# Tuning a minibinder against a Barnesiella NlpC/P60 protein

The target is an NlpC/P60 domain-containing protein from Barnesiella, possibly one domain of a longer chain. The binding site combines its hydrophobic N-terminal helix, a helix near the C-terminus, nearby loops and an acidic tail. The binder is a 93-residue pair of helices.

Target sequence: MITICRYTWLVLLIGACTLSASAAKKRSTKPVPRQTAAATVDTDSVERFSTLPLSQTFVDKQIDSLIVFARKYTGTPYRRGGKGPNRFDCSGFMQYVFNHFSCELNASSASQYLQGISVKDEKIRRGDLVFFKGRNSRRSTVGHVGLVTEVYPDGRFKFIHASTSQGIREDWSTSPYYALRYMGARRIYFAQIDQSVLLDAIINLEDVDNDLPFEEDNLSE

Starting binder: SEEKREKREELREEYEKAKKEFKEADEKFEDFMNGLAGEYLKKQADGSASEEEKAEAARKFRREGMVALLEFLDDLAEFLAIKAQLRKELEAL

Structure prediction before any mutation:
């Protein structure tokens, strides 16, 4: 029975952060809260219930907007230290893209690798950040970052990033250069949710208690 | 018919299971959000906290709260999809 309090923190979340003018200077090493994994869905259940779930409506719309925005910059040249919009380096591109959605990322790919929640390789999805070693693959430190744009049933994915030779472009996870250097993935959640998506969720939440009419037998005589 | 009665009971059992699982997720979500909001409000009321510390707590609340909300919306959507499919199967009886 958490009815009135339920909407209090919703109002707090809807009031998205408007602190775009002030950038955090202090580096944080706070542990990222472990996200509860979504309940494992049985293979048979997935096939039978293959209609688009509400979660795909909410999350996919936010992720689609992020990816559409990132792709607008395809072909933009690379520059070390570039933070856009005319030139980008890998971490500067991620900062620029996520800042458009009021999500502040740290300034380097190595520090971005500490943000959000850790994502197991088999759970990578569109919108996740993927991290790679730098040009010297003998060093086990992060030197590059990309944004996942497509994931395929076999586990391959594509990511958009600032290539030093070709600027903003998409590349395959199976490319030998990137496969050799892959280090891990992080999931960064947006500070804002579209009000229309949240309104739909509230309406649908009220429908949870409208049970299906299994009681055709109430005509028993 | 007896066959239709058995299928109806199977659908009822699937529905009740899915609803129970969603209600458990709803409870966990509410408990988490209440705790998270409490931590946030405590920091905002802390007279010894700097403005920077209060801003950091606000960012933590929004980020962790958004993660929890999106996970909950996933759970809600999953239940509603199951409910919609079961409604169709029930109506076909």
């Amino acid at each position: 029975m958490i009815t009135i309090c339920r909407y209090t923190w919703l109002v707090l979340l809807i009031g998205a952060c408007t602190l775009s003018a002030s950038a955090a200077k202090k580096r944080s090493t706070k542990p990222v809260p472990r996200q509860t994994a979504a309940a494992t869905v049985d293979t048979d259940s997935v096939e039978r219930f293959s209609t688009l779930p509400l979660s795909q409506t909410f999350v996919d719309k936010q992720i689609d907007s992020l990816i559409v925005f990132a792709r607008k910059y395809t072909g933009t040249p690379y520059r070390r230290g570039g933070k856009g919009p005319n030139r980008f380096d890998c971490s500067g591109f991620m900062q620029y893209v996520f800042n458009h959605f009021s999500c502040e990322l740290n300034a380097s790919s190595a520090s971005q690798y500490l943000q959000g929640i850790s994502v197991k390789d088999e759970k990578i999805r569109r919108g996740d950040l993927v991290f790679f070693k730098g040009r010297n693959s003998r060093r086990s430190t992060v030197g590059h970052v990309g944004l996942v744009t497509e994931v395929y049933p076999d586990g391959r994915f594509k990511f958009i990033h600032a290539s030093t030779s070709q600027g903003i472009r998409e590349d395959w996870s199976t490319s030998p250069y990137y496969a050799l250097r892959y280090m891990g993935a992080r999931r960064i959640y947006f500070a804002q949710i579209d009000q229309s998506v949240l309104l739909d969720a509230i309406i649908n939440l009220e429908d949870v208690d409208n049970d299906l009419p299994f009681e055709e037998d109430n005509l028993s005589e | 018919s007896e066959e239709k009665r058995e299928k109806r009971e199977e659908l009822r059992e699937e529905y009740e299971k899915a609803k129970k699982e969603f209600k458990e997720a709803d409870e966990k979500f509410e408990d988490f959000m209440n705790g998270l909001a409490g931590e946030y409000l405590k920091k905002q009321a802390d007279g010894s906290a700097s403005e920077e510390e209060k801003a950091e707590a606000a960012r933590k609340f929004r980020r962790e709260g958004m993660v929890a909300l999106l996970e909950f919306l996933d759970d809600l959507a999953e239940f509603l999809a199951i409910k919609a499919q079961l409604r169709k199967e029930l109506e076909a009886l």

All structures and changes in binding here come from computation, not from experiment. Each candidate is compared with the working design, meaning the best one up to that point.

## 1. Leu70→Gln and Lys83→Ala

Predicted affinity increases sharply. Gln70 keeps leucine's contacts with target Tyr189 and Ile193, and its amide adds a hydrogen bond to the Phe190 backbone. Ala83 gives up lysine's salt bridge to target Asp207 and its backbone hydrogen bonds. The binder also shifts, and its Asp74 pairs with target Arg187, so the gain has several possible sources. This becomes the working design.

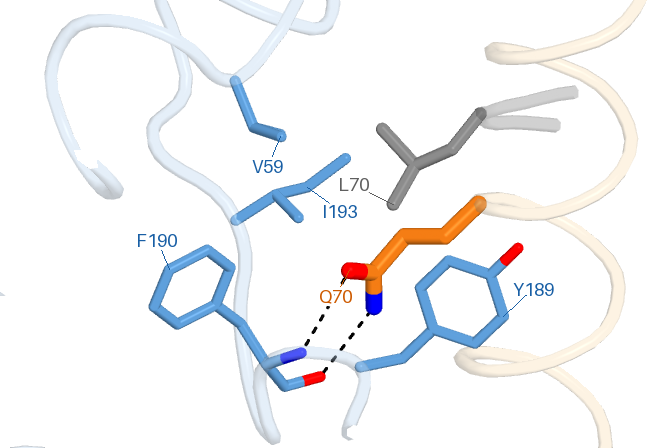
Leu70→Gln beside target Tyr189, Phe190 and Ile193, with the old side chain gray, the new one orange and target residues blue. Each close-up shows one of several predicted models, with close polar atoms joined by dashes; only those that persist from model to model count as bonds in the text.

## 2. Val67→Glu and Gln70→Met

This candidate comes out far behind in the prediction, with no reliable binding geometry. Methionine cannot reproduce Gln70's side-chain hydrogen bond to target Phe190, and Glu67 puts a charge where valine lay against target Tyr189. Either could be responsible, and neither is kept.

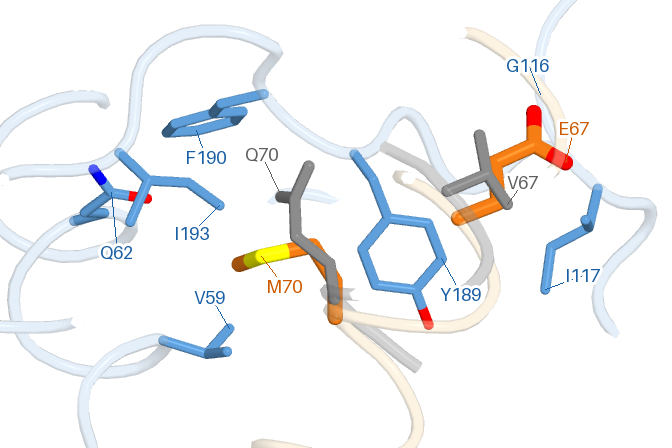
Gln70→Met and Val67→Glu near target Ile117, Tyr189, Phe190 and Ile193.

## 3. Asp26→Val and Tyr40→Asn

Predicted binding is greatly reduced, and the pair is dropped. Valine removes the charge that paired with target Arg6, while asparagine replaces a ring that only grazed target Ser20. The modelled complex is too uncertain to show which matters.

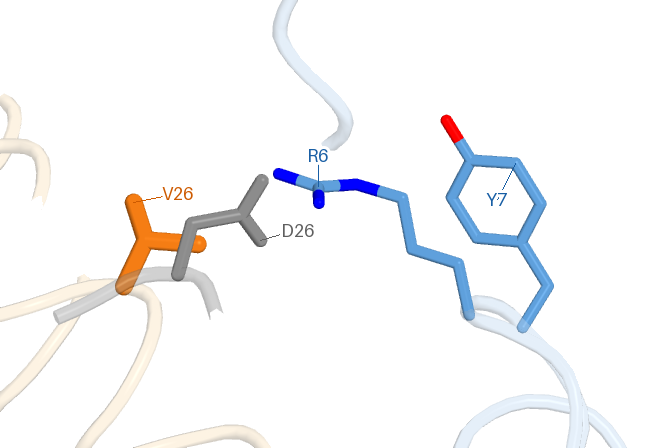
Asp26→Val beside target Arg6 and Tyr7.

## 4. Asp26→Phe and Glu52→Tyr

Predicted binding is essentially unchanged, so the working design stays. Phe26 trades the salt bridge with target Arg6 for nonpolar contact with Leu205, and binder position 52 has no lasting target contact either way. The bridge therefore looks dispensable, at least when other packing replaces it.

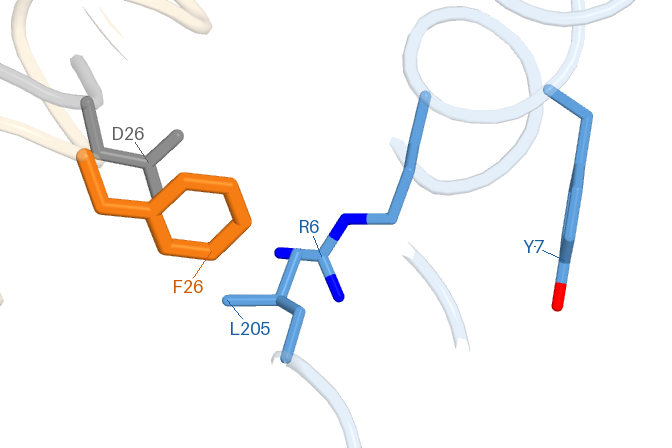
Asp26→Phe with target Arg6, Tyr7 and Leu205.

## 5. Ala37→Lys and Leu41→Phe

The pair is predicted to be harmless, but brings no gain and is not adopted. Where alanine only brushed target Trp9, Lys37 lies along Trp9 and Leu12 and hydrogen-bonds to Thr8. Phe41 also reaches target Leu12, which leucine did not steadily touch. Extra contacts need not improve a prediction.

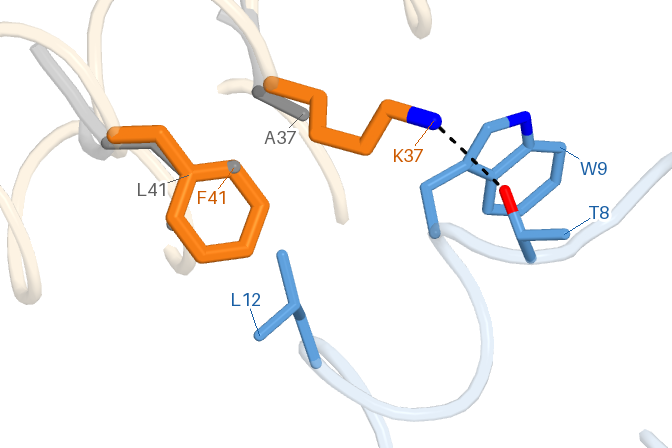
Ala37→Lys and Leu41→Phe by target Thr8, Trp9 and Leu12.

## 6. Val67→Ala and Leu90→Lys

This candidate comes out ahead in the prediction and becomes the working design. Ala67 still touches target Tyr189. Leu90 rested on target Pro213 and Phe214; lysine keeps the Phe214 contact, hydrogen-bonds to its backbone and pairs with Glu215. A long, positively tipped side chain plausibly suits this aromatic and acidic tail, though Ala67 may share the credit.

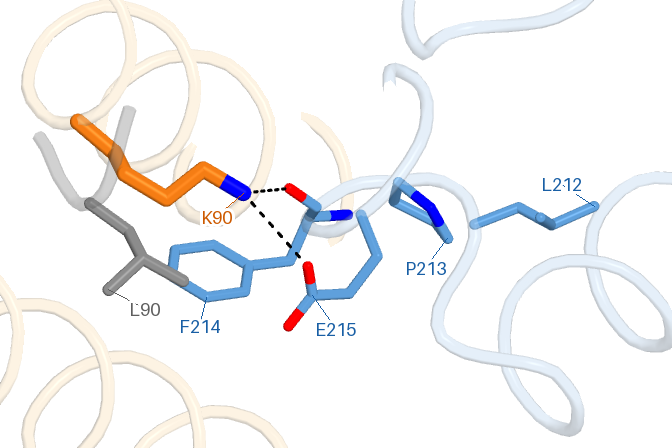
Leu90→Lys beside target Pro213, Phe214 and Glu215.

## 7. Gly65→Ile and Ala84→Val

Predicted affinity decreases steeply, leaving no dependable model of the complex. Binder Gly65 was just within reach of target Leu13, and Ala84 sat against target Ser50. Both replacements add branched bulk, which may crowd the interface or strain the binder's helix. Both are discarded.

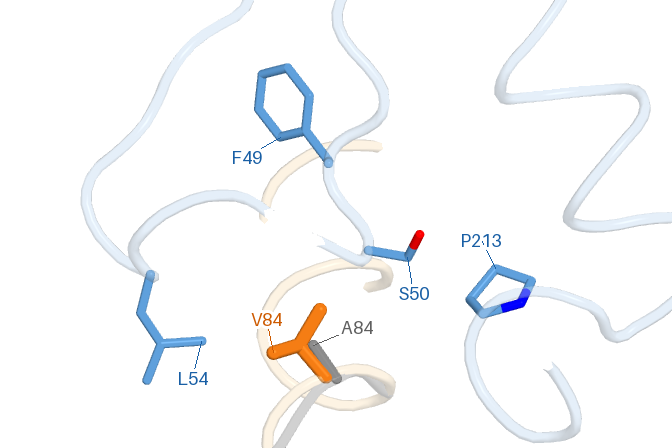
Ala84→Val overlaid on the working design's structure, near target Phe49, Ser50, Leu54 and Pro213.

## 8. Tyr15→Lys and Arg62→Asn

These substitutions are predicted to be very harmful, and the binder has no clear placement. Tyr15 lay against target Phe214 and hydrogen-bonded to Asp211, while Arg62 contacted target Cys17 and hydrogen-bonded to Ser20. Lysine lacks the ring and asparagine the reach, so both ends of the interface may suffer. Neither carries forward.

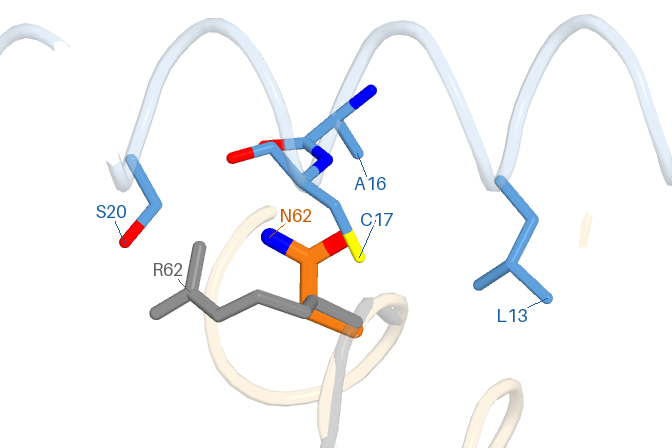
Arg62→Asn overlaid on the working design's structure, near target Ala16, Cys17 and Ser20.

## 9. Tyr15→Phe and Gln70→Met

Predicted binding falls a long way, again without a trustworthy arrangement, and the pair is set aside. Phe15 lacks the hydroxyl that bonded to target Asp211, and Met70 lacks the amide that bonded to target Phe190. Met70 also features in candidate 2, which casts suspicion on it without clearing Phe15.

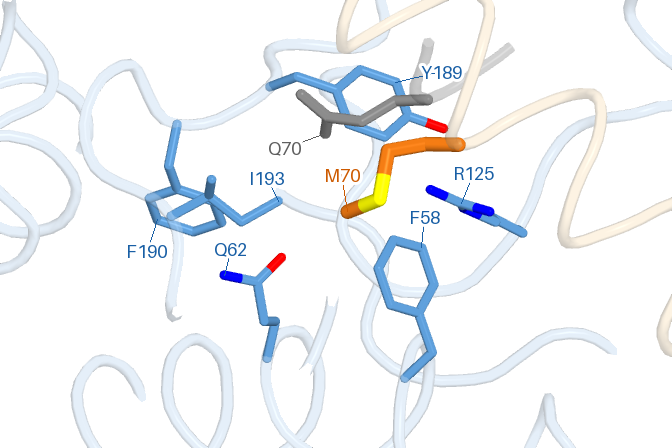
Gln70→Met among target Tyr189, Phe190 and Ile193.

## 10. Glu30→Ile and Glu91→Leu

The prediction puts this candidate well behind, so it is not kept. Ile30 still touches target Arg6 but loses glutamate's salt bridge and its hydrogen bonds to Arg6 and Trp9. Leu91 removes a likely repulsion with target Asp217 and makes no lasting contact. The lost polar bonds are the more obvious suspect.

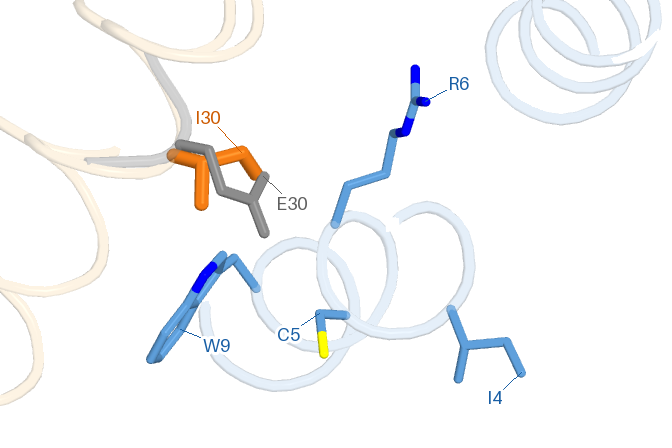
Glu30→Ile beside target Arg6 and Trp9.

## 11. Asp74→Trp and Phe79→Gln

Predicted affinity drops heavily, and the working design stands. Asp74 paired with target Arg125 and Arg187 and hydrogen-bonded to Tyr189. Tryptophan merely lies against target Val59 and Arg125, although binder Glu71 takes over the polar bonds. Gln79 still meets target Val208, but its amide is probably a poorer partner than a ring for that nonpolar residue.

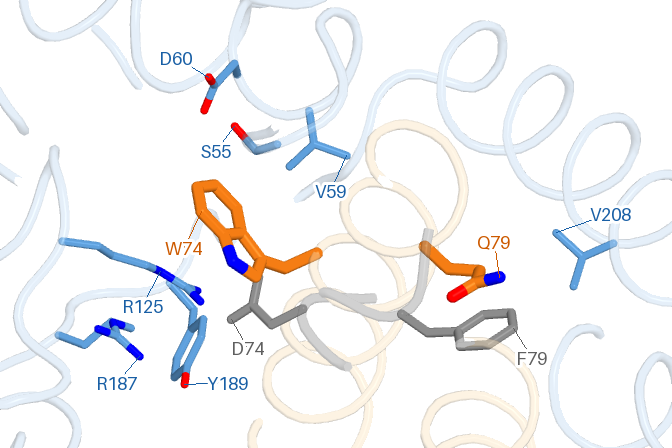
Asp74→Trp and Phe79→Gln with target Val59, Arg125, Arg187, Tyr189 and Val208.

## 12. Leu41→Tyr and Leu73→Phe

Predicted binding is much weaker, with no settled placement, and both substitutions are dropped. Binder Leu41 by now touches target Leu12, and Leu73 rests on target Phe58. A ring at 41 is tolerated in candidate 5, so crowding at 73 seems likelier, though tyrosine's hydroxyl could also matter.

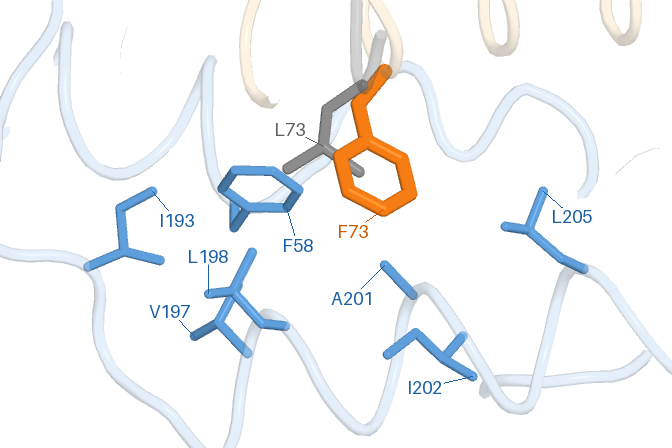
Leu73→Phe near target Phe58, Ile193, Val197 and Ala201.

## 13. Arg87→Lys and Glu91→Met

Predicted affinity hardly moves, and the pair is not adopted. Lys87 keeps arginine's contact with target Phe214, switches its salt bridge from Glu216 to Asp217 and bonds to the Glu215 backbone. The tail seems to accept either positive residue. Met91 has no lasting contact, and tolerance of a nonpolar residue here points further toward Ile30 in candidate 10.

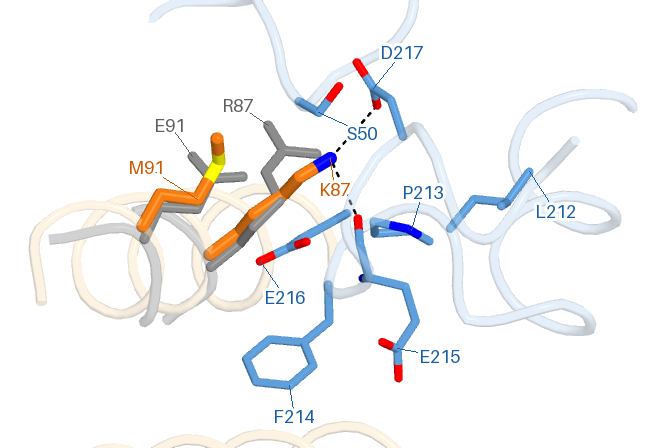
Arg87→Lys and Glu91→Met along target Phe214, Glu215, Glu216 and Asp217.

## 14. Tyr15→Gln and Asp74→Glu

The combination is predicted to be strongly harmful and is discarded. The binder shifts, with Gln15 leaving target Asp211 for Leu212 and Phe214. Glu74 retains the charge yet loses aspartate's bonds to target Arg125, Arg187 and Tyr189. Side-chain length may matter there, but the shift could equally begin at position 15.

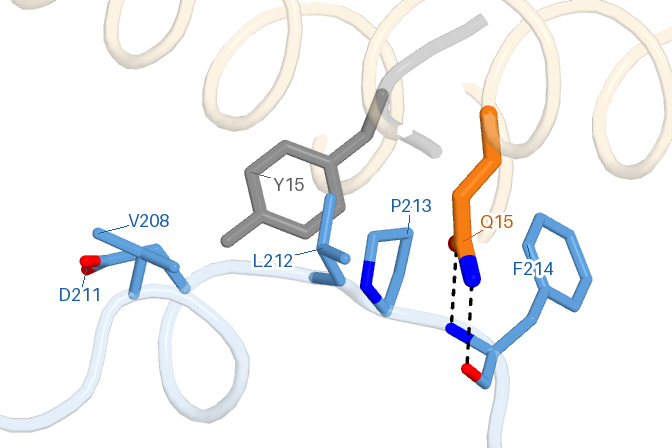
Tyr15→Gln beside target Asp211, Leu212 and Phe214.

## 15. Leu73→Met and Ala84→Asp

This candidate trails badly in the prediction, yields no reliable complex and is not kept. Methionine alters the shape that met target Phe58, and aspartate puts a charge where alanine touched target Ser50. Both positions also feature in earlier large losses, which suggests tight fits without isolating either.

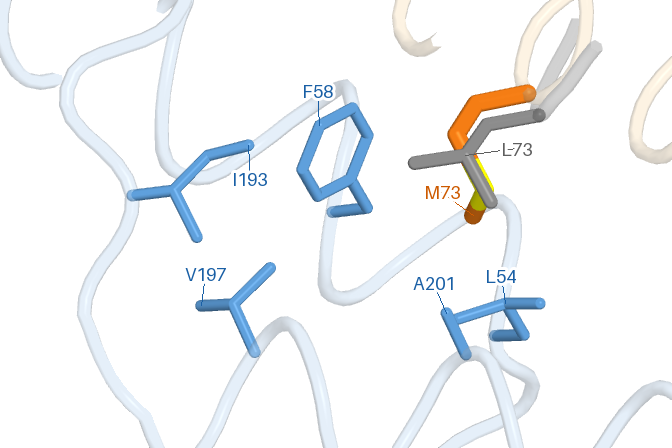
Leu73→Met near target Leu54, Phe58, Val197 and Ala201.

## 16. Asp26→Glu and Tyr40→Phe

Predicted binding is improved, giving a new working design. Glu26 preserves the salt bridge to target Arg6. Phe40 settles against target Ala16, whereas tyrosine only skimmed Leu12, and shedding the hydroxyl plausibly suits this nonpolar helix. Either substitution could drive the gain. Binder Glu30 loses its Trp9 contacts, so those appear dispensable.

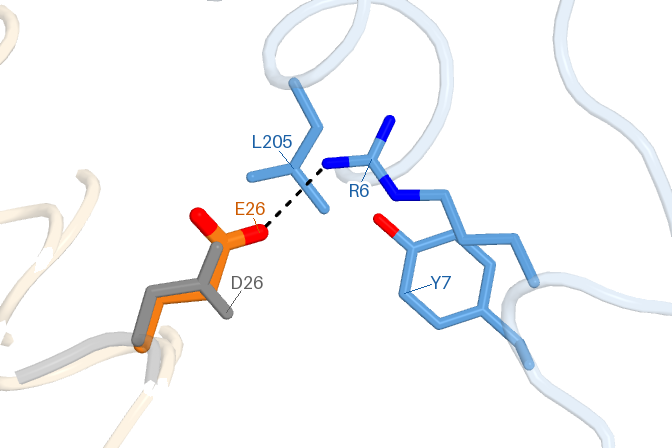
Asp26→Glu with target Arg6, Tyr7 and Leu205.

## 17. Ala37→Phe and Ala83→Lys

Predicted affinity decreases, so the working design stays. Phe37 reaches target Trp9, where alanine had only faint contact with Leu12. Lys83 trades alanine's contact with target Pro213 for its original bonds to Asp207 and Asn210, while the binder's Arg12 and Phe22 lose contacts with target Glu215 and Leu205. Together with candidate 1, this suggests alanine fits better at 83, though Phe37 may contribute.

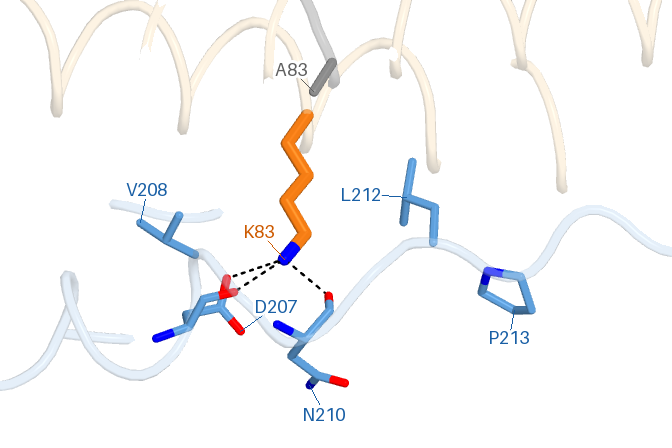
Ala83→Lys beside target Asp207, Asn210, Leu212 and Pro213.

## 18. Gly65→Trp and Glu71→Tyr

The candidate finishes about level in the prediction and is not adopted. Trp65 covers target Leu13 and Ile14, far beyond glycine's reach, and Tyr71 adds target Ile117 to the existing Tyr189 contact. Neighboring binder contacts with target Leu12 and Leu13 disappear, perhaps cancelling the benefit. Bulk alone at 65 therefore does not explain candidate 7.

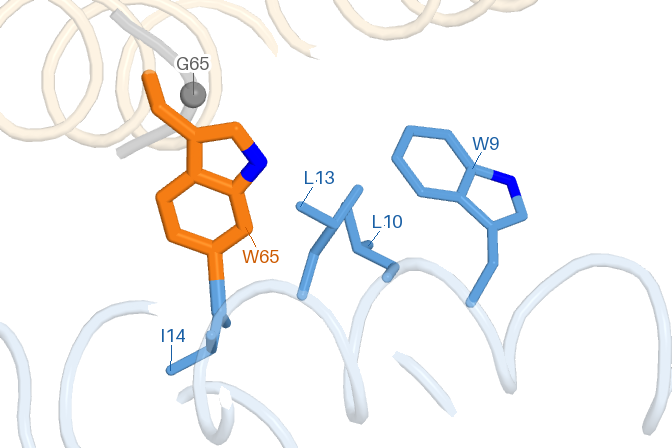
Gly65→Trp by target Trp9, Leu13 and Ile14.

## What the predictions favor

The best design overall is candidate 16, which carries Asp26→Glu, Tyr40→Phe, Val67→Ala, Leu70→Gln, Lys83→Ala and Leu90→Lys. Its predicted binding is far better than the starting binder's, and its interface is modelled with confidence.

Final binder: SEEKREKREELREEYEKAKKEFKEAEEKFEDFMNGLAGEFLKKQADGSASEEEKAEAARKFRREGMAALQEFLDDLAEFLAIAAQLRKEKEAL

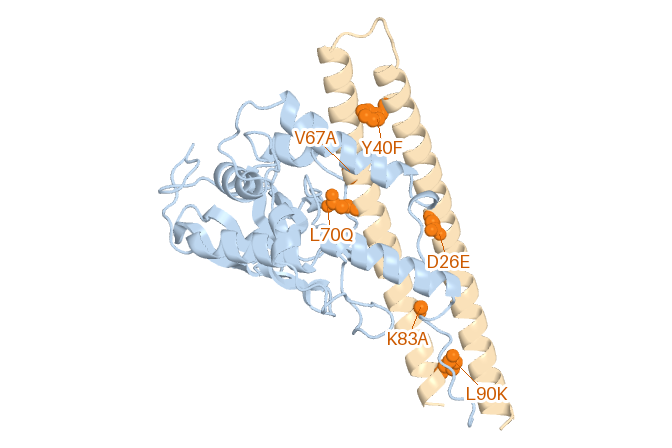
The final complex, with the target pale blue, the binder pale orange and side chains that differ from the start as orange spheres.

The predictions favor a broad nonpolar core. Binder Phe29, Met33, Phe40, Leu41, Phe61, Met66 and Leu69 cover the target's N-terminal helix from Trp9 to Ala16. Binder Leu73, Leu76 and Leu80 meet target Phe58, while Phe22, Phe72 and Phe79 cover target Leu205 and Val208.

Around that core, they favor well-placed polar groups: binder Gln70 for the target's Phe190 backbone, Asp74 for Arg125 and Arg187, Tyr15 for Asp211, and Arg62 for Ser20. Glutamates at binder positions 26 and 30 are favored near target Arg6, although the bridge from 26 is replaceable. Long positive side chains at binder positions 87 and 90 suit the target's Phe214 and acidic tail, with small alanines at 67, 83 and 84.

The predictions argue against replacing binder Tyr15, Gln70, Leu73 or Asp74, even conservatively, and against enlarging Ala83 or Ala84. Added bulk at 37, 41, 65 or 71 brings contacts without predicted gain. Because every substitution comes paired with another, these single-position preferences remain inferences.